Engineer: An isoleucine juts from a helix of the target, a DUF820-containing protein from Candidatus Moduliflexus flocculans, and a 65-residue helical minibinder lies across it.

The target is: MSPSKLHSYLQSALDAVFRQFPQFSVFANLTITIADADYIPDVCVYPKFAINFFEPDEIRMTELPQMVVEIVSPTQTIQEVLDKFPIYFQAGIQSCWLVVPQTKTVSVYIAPTQAQVVSMTGEVVDPVLNIRVPLDQIFA

The starting binder is: MTSVAEELREAMRENPDLNSHDREAFELLIRAAEEAEDRGAAREEVEVFLQIGDAIVEQRRRARQ

A model of the two together, with the target as the first chain:
Amino acid sequence: MSPSKLHSYLQSALDAVFRQFPQFSVFANLTITIADADYIPDVCVYPKFAINFFEPDEIRMTELPQMVVEIVSPTQTIQEVLDKFPIYFQAGIQSCWLVVPQTKTVSVYIAPTQAQVVSMTGEVVDPVLNIRVPLDQIFA
Amino acid sequence: MTSVAEELREAMRENPDLNSHDREAFELLIRAAEEAEDRGAAREEVEVFLQIGDAIVEQRRRARQ
């Protein structure tokens, strides 16, 4: 899927934000497999691990991230994106961020029905990753 | 009980000073709530959209001060 201008901008911003935290390994557009179906979250965040450039490359990860970010694109509805979150949680992913460009909001889910919404000048707090991020670093 | 989609519509009606951008954002939220409610989602799953709508209204109020 080709990203829009806003989607691409926000993905770049989010990748940069997470890479500032040395305790994480951060991936853009990584294919992960859950129950024989493939998913490509915009950002995947894992606990830090070494990248071994001498091992065969993995096209599809069966080890799942601790957290994912999904950015709503113009070709999707919010609900199409949110429908993935119960699948992610059932598989063991521990937090999910919904980023909605039109509303300049980030919603942090730590359970399928439990979200905290952040807008304007607030901070995004993820209690699973134990981080906080000013919203204006994302929507600069 | 009133659905989240209908609460969002009511909030939009109660805030006639929302600009066109804010109204488009509200329409996005209403569609998301309707789709979730039509599939039988629990209210807790849909309430995030109401929280986002509340934030838009509050942002508009602060901008007017």

Analyst: That is the target's Ile78, which meets the binder's Leu28, Ala32 and Phe49. The binder's second helix runs along that target helix, while its third reaches the neighboring strands. Every structure and outcome here comes from computational prediction of the interface, not from measurement.

Engineer: Take H21Y, R39E, I52F and R64Q together. His21 hydrogen-bonds to the backbone of the target's Gln102, Arg39 forms a salt bridge with its Asp83, and Ile52 rests on its Thr103 and Val117. Arg64 has no lasting contact.

Analyst: The variant ranks worse, so the starting design remains the template. The model cannot place it reliably. An acid facing Asp83 or a bulky ring at 52 could be responsible, but neither is isolated.

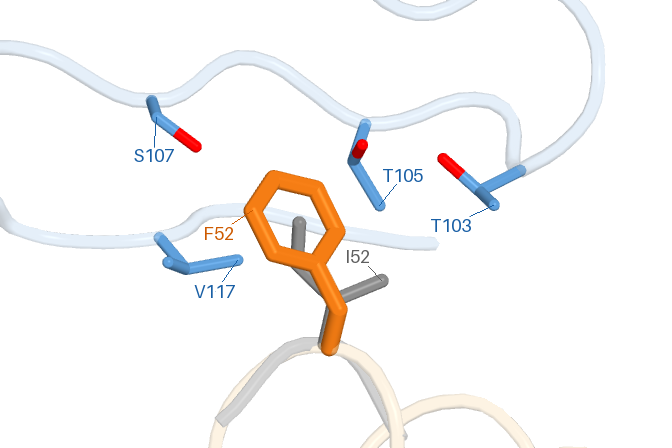
I52F overlaid on the earlier pose near the target's Thr103 and Val117, with the old side chain gray, the new one orange and target residues blue. Throughout, dashed lines are the polar contacts of just the one model drawn; the text follows the consensus of the predictions, so the two can differ.

Engineer: What about M12K? Met12, in the binder's first helix, stays clear of the target.

Analyst: The prediction is about level, and the template stands. Lysine makes no contact either, which probably explains it, though the binder's Ala36 now meets the target's Gln79.

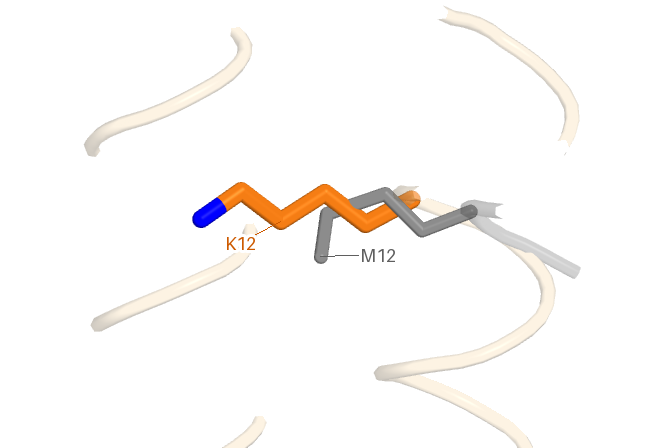
M12K, with no target residue near enough to draw.

Engineer: Now L28M, E44Q, F49L and I52D. Leu28 touches the target's Ile78 and Gln102, Glu44 grazes its Thr113, Phe49 covers its Ile78 and Leu82, and Ile52 sits as before.

Analyst: This one is less likely to bind, by the model, and is dropped. Its placement is uncertain. Shrinking Phe49 and putting a charge at 52 plausibly erode the hydrophobic center.

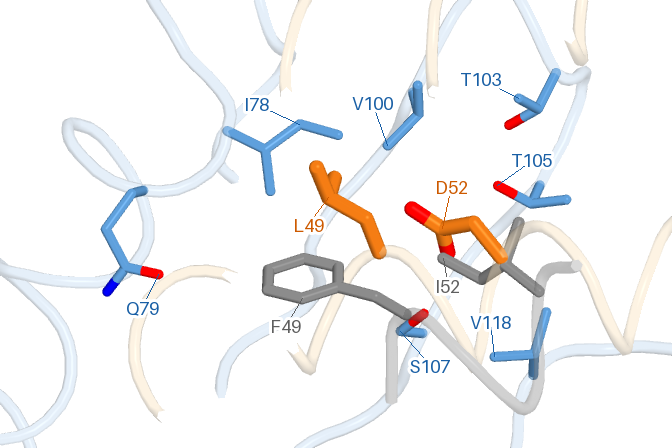
I52D and F49L near the target's Ile78, Thr103 and Thr105.

Engineer: And A32S, R39Q, A41N and D54R? Ala32 lies against the target's Ile78 and Arg39 pairs with its Asp83. Ala41, in a loop, and Asp54 have no regular partners.

Analyst: The variant comes out far ahead in the prediction and becomes the template. Ser32 still touches Ile78 and adds a hydrogen bond to its backbone. Gln39 hydrogen-bonds to Asp83, Asn41 brushes the target's Gln79, which Ala36 also meets, and Arg54 makes no contact. A small hydroxyl satisfying a backbone group is an attractive explanation, but the credit belongs to the set. The binder's Glu35 also now sits near the target's Glu80 and Asp83.

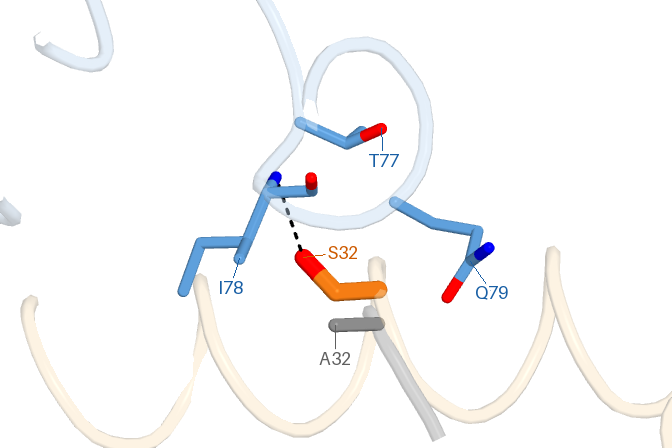
A32S beside the target's Thr77, Ile78 and Gln79.

Engineer: Then E35Q alone. Besides having those acidic neighbors, Glu35 hydrogen-bonds to the target's Thr77 and leans on its Gln79.

Analyst: The mutation is expected to enhance affinity and is carried forward. Gln35 keeps both contacts. An amide has nearly the same shape as the carboxylate without its charge, so the gain likely comes from relieving repulsion.

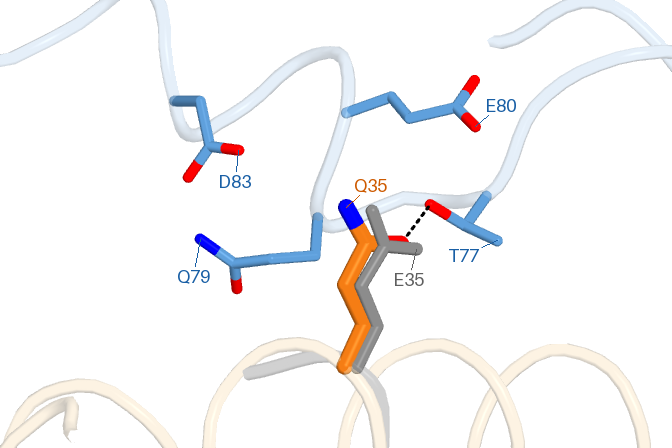
E35Q among the target's Thr77, Gln79, Glu80 and Asp83.

Engineer: How do I56V and R64L fare? Ile56 touches the target's Thr103, and Arg64 is free of the interface.

Analyst: The pair ranks better and joins the template. Val56 still meets Thr103, and Leu64 stays off the target. The contacts don't explain the gain or say which mutation supplies it.

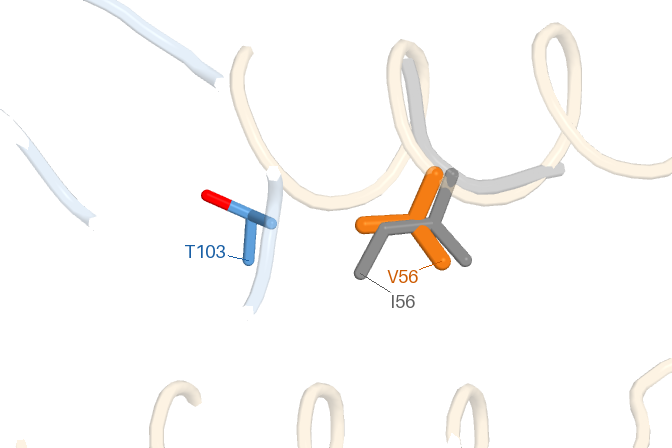
I56V next to the target's Thr103.

Engineer: Consider Q39K, where Gln39 hydrogen-bonds to the target's Asp83.

Analyst: Predicted affinity hardly moves, so glutamine stays. Lys39 forms a salt bridge with Asp83, yet apparently offers no more than a neutral hydrogen bond. Charged groups pay heavily to shed water, which may cancel the attraction.

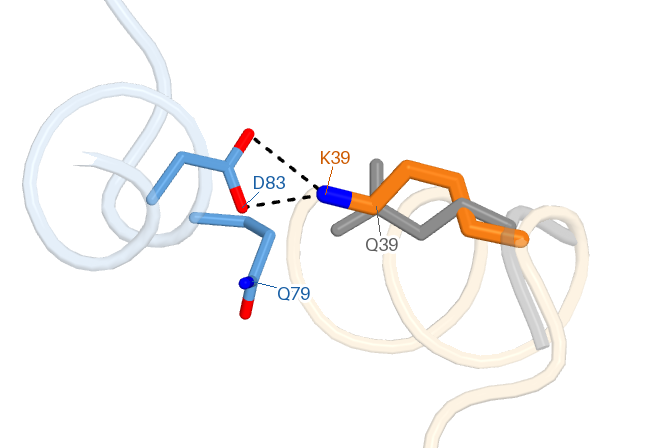
Q39K near the target's Gln79 and Asp83.

Engineer: What of L29E with V48I? Leu29 only skims the target's Ile78, and Val48 sits on its Ala115.

Analyst: They are predicted to destabilize the complex greatly, and both are discarded. Glu29 lightly touches Ile78 and the target's Thr103, while Ile48 meets its Val117 in place of Ala115. A charge beside the hydrophobic patch may be costly, or the extra carbon at 48 may disturb the fit against the strands.

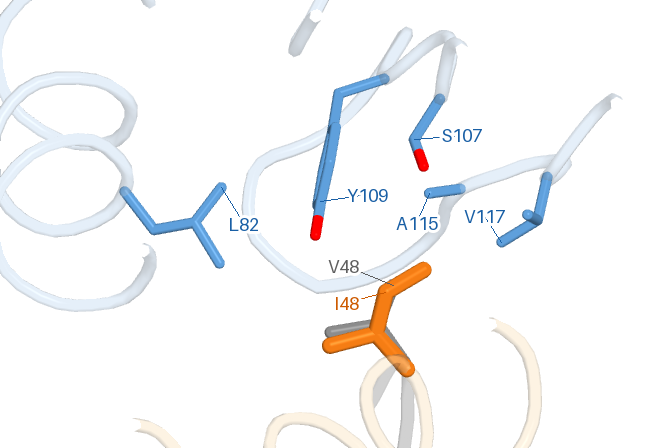
V48I near the target's Tyr109, Ala115 and Val117.

Engineer: Next, R31M and E58K. Arg31 grazes the target's Thr77, and Glu58 its Met120.

Analyst: The variant falls behind in the prediction, leaving the template unchanged. Met31 and Lys58 settle more fully against those same partners, but the binder's Leu28 loses a contact it had with Thr77. Added contact at the rim may not repay a disturbance nearer the center.

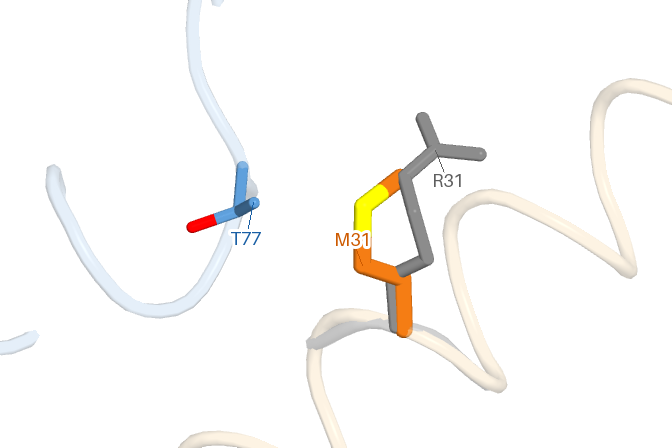
R31M beside the target's Thr77.

Engineer: And F49S by itself? Phe49 now spans the target's Ile78, Gln79 and Leu82.

Analyst: It is far less likely to bind, by the model, so phenylalanine stays. Ser49 reaches none of them. This mutation stands alone, giving good grounds to infer that the ring is an anchor, covering nonpolar surface that serine leaves bare.

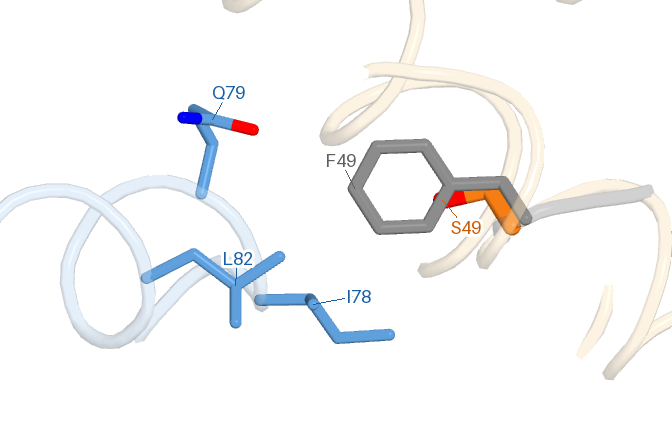
F49S facing the target's Ile78, Gln79 and Leu82.

Engineer: Take A25V, R31F, E44Q and Q59E. Ala25 touches the target's Gln102, Arg31 skims its Thr77, and Glu44 meets its Thr113. Gln59 lies against the target's Met120 and hydrogen-bonds to the backbone of its Thr103.

Analyst: That set ranks far worse and is rejected. Val25 keeps Gln102, Phe31 presses on Thr77, and Gln44 only brushes Thr113 and the target's Gln114. Glu59 keeps Met120 but loses the hydrogen bond, plausibly because a carboxylate cannot donate one. The binder's Leu28 also loses Thr77 and Gln102, and Ser32 its backbone bond, suggesting that added bulk shifts the second helix.

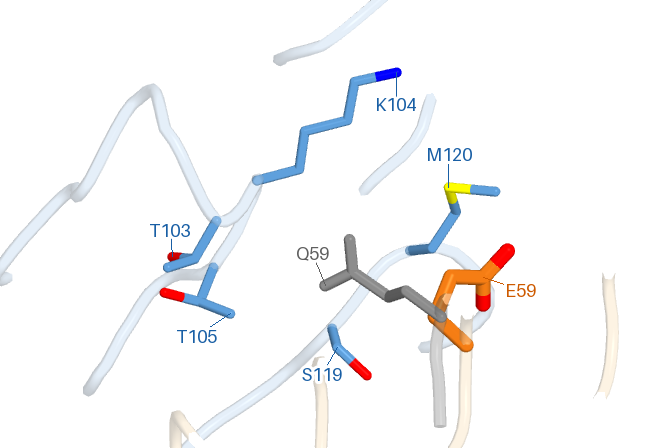
Q59E near the target's Thr103 and Met120.

Engineer: What about F49Y, Q51F, I52Y and A55Q? Phe49 covers the target's Ile78, Gln79 and Leu82. Gln51 and Ile52 share its Val117, Ile52 also meets its Thr103, and Ala55 grazes its Thr105 and Ser119.

Analyst: Affinity is expected to drop sharply, and the template holds. No dependable arrangement emerges, so the new contacts are unknown. Every mutation enlarges a side chain on the third helix, which may leave it too crowded to lie against the target.

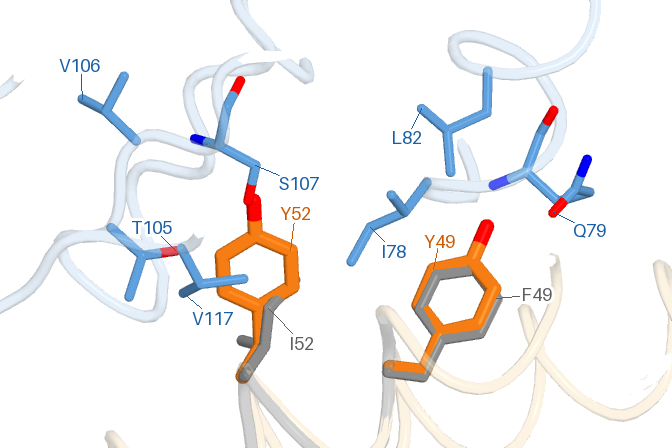
I52Y and F49Y overlaid on the earlier pose near the target's Ile78, Leu82, Thr105 and Val117.

Engineer: Now Q51E and R62E. Gln51 rests on the target's Val117, and Arg62 on its Met120.

Analyst: The ranking is essentially unchanged, and neither is kept. Both glutamates retain those partners. These contacts probably use the carbon stems of the side chains, leaving the tips free to carry charge.

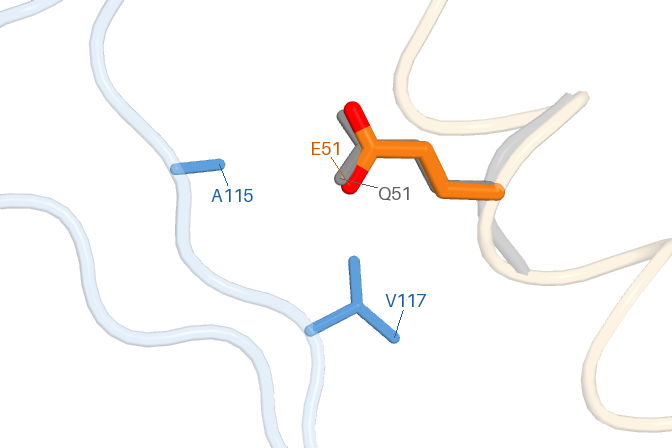
Q51E near the target's Ala115 and Val117.

Engineer: How about E45Y, I52L, A55G and E58D? Glu45 touches the target's Thr113, and Ile52 its Thr103 and Val117. Ala55 skims its Thr105 and Ser119, and Glu58 its Met120.

Analyst: The combination is predicted to destabilize the complex and is set aside. Tyr45 keeps Thr113, while Gly55 and Asp58 just reach Ser119 and Met120, respectively. Leu52 keeps Val117 but trades Thr103 for Thr105, and the binder's Leu29 now meets Thr103. Different branching at 52 could spoil the fit, or glycine could loosen the helix.

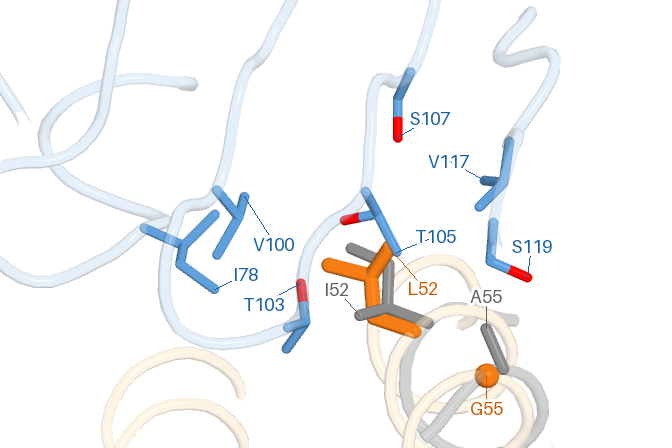
I52L and A55G near the target's Thr103, Thr105, Val117 and Ser119.

Engineer: And E45A alone, where Glu45 meets the target's Thr113?

Analyst: It comes out about even, so the template keeps glutamate. Alanine still touches Thr113, suggesting that the acid group contributes little.

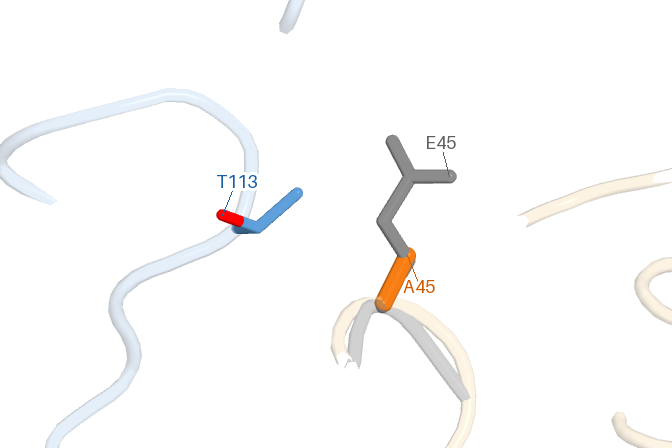
E45A beside the target's Thr113.

Engineer: Consider L28F with Q51V. Leu28 sits among the target's Thr77, Ile78 and Gln102, and Gln51 lies on its Val117.

Analyst: The variant is less likely to bind, by the model, and is not adopted. Phe28 keeps those partners and also reaches the target's Val72, Gln76 and Val100, but the binder's Ala25 loses Gln102. Val51 retains Val117. The ring may wedge the helix outward despite touching more, though valine's weaker helix preference could also matter.

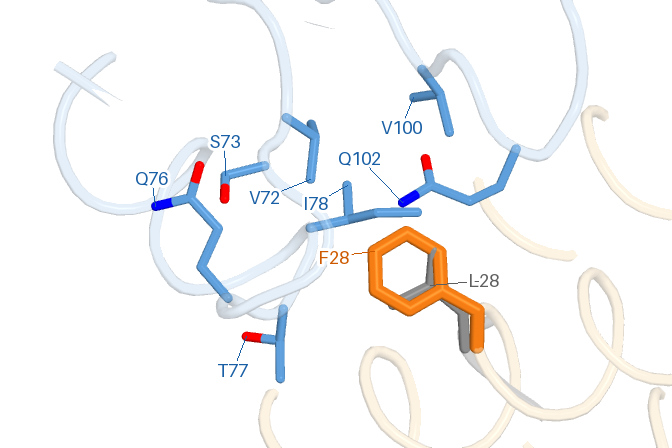
L28F among the target's Val72, Gln76, Thr77, Ile78, Val100 and Gln102.

Engineer: What do Q39R, A42S, E45G and Q59R do? Gln39 bonds to the target's Asp83, Glu45 touches its Thr113, and Gln59 holds its Thr103 backbone and Met120. Ala42, in the binder's loop, contacts nothing on the target.

Analyst: They are expected to reduce affinity, so the template stays. Arg39 forms a salt bridge with Asp83, Arg59 keeps both partners, Ser42 remains free, and Gly45 only grazes Thr113. The binder's Gln35 shifts its packing from the target's Gln79 to Thr77. Since alanine is tolerated at 45, glycine's flexibility is one suspect, but the contacts give no clear cause.

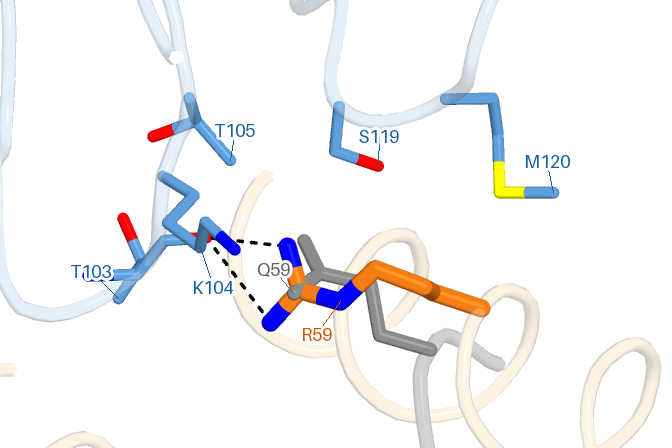
Q59R near the target's Thr103 and Met120.

Engineer: And L28G, Q39E, A55Q and Q59R? Leu28 meets the target's Thr77, Ile78 and Gln102, and Gln39 its Asp83. Ala55 skims its Thr105 and Ser119, and Gln59 holds its Thr103 backbone and Met120.

Analyst: The variant lands far behind in the prediction and is dropped. Gly28 loses all contact, and Glu39 sets a negative charge beside Asp83. Gln55 rests on Ser119, and Arg59 keeps its partners. The binder's Ser32 moves its packing from Ile78 to the target's Gln79 and bonds to that residue's backbone. Lost hydrophobic cover and charge repulsion probably both contribute.

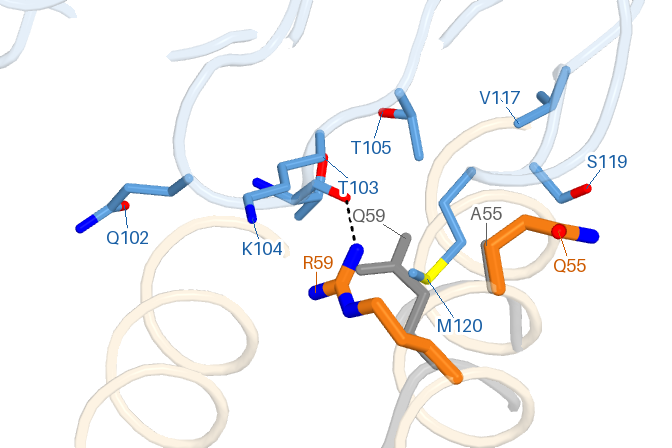
Q59R and A55Q near the target's Thr103, Thr105, Ser119 and Met120.

Engineer: Which design is best overall?

Analyst: The template carrying A32S, E35Q, R39Q, A41N, D54R, I56V and R64L. It ranks far better than the start, and the model is confident of its interface.

Its sequence is: MTSVAEELREAMRENPDLNSHDREAFELLIRSAEQAEDQGNAREEVEVFLQIGRAVVEQRRRALQ

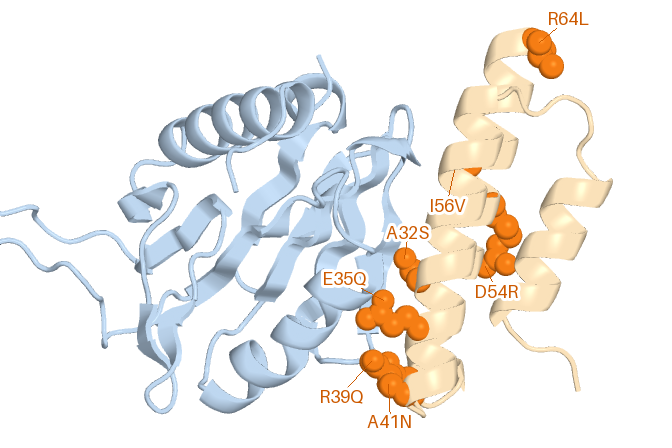
The final complex, with the target pale blue, the binder pale orange and the mutated side chains as orange spheres.

Engineer: So what does this target want from a binder?

Analyst: The predictions favor a close-fitting hydrophobic center. Phe49, over the target's Ile78 and Leu82, has the clearest support. Leu28 borders Ile78, while Val48, Ile52 and Val56 cover the target's Ala115, Val117 and Thr103. Variants changing 28, 48 or 52 all rank worse, though always with other mutations present.

Around that center, the predictions favor neutral hydrogen-bonding side chains: Ser32 to the target's Ile78 backbone, Gln35 to its Thr77, Gln39 to its Asp83 and Gln59 to its Thr103 backbone. Lysine serves about equally at 39, and binder positions 45, 51 and 62 tolerate some change. They disfavor acids facing the target's Glu80 and Asp83, a tiny side chain at 49 and, less certainly, charges in the hydrophobic patch, glycine in the contacting helices and extra bulk where the fit is already close.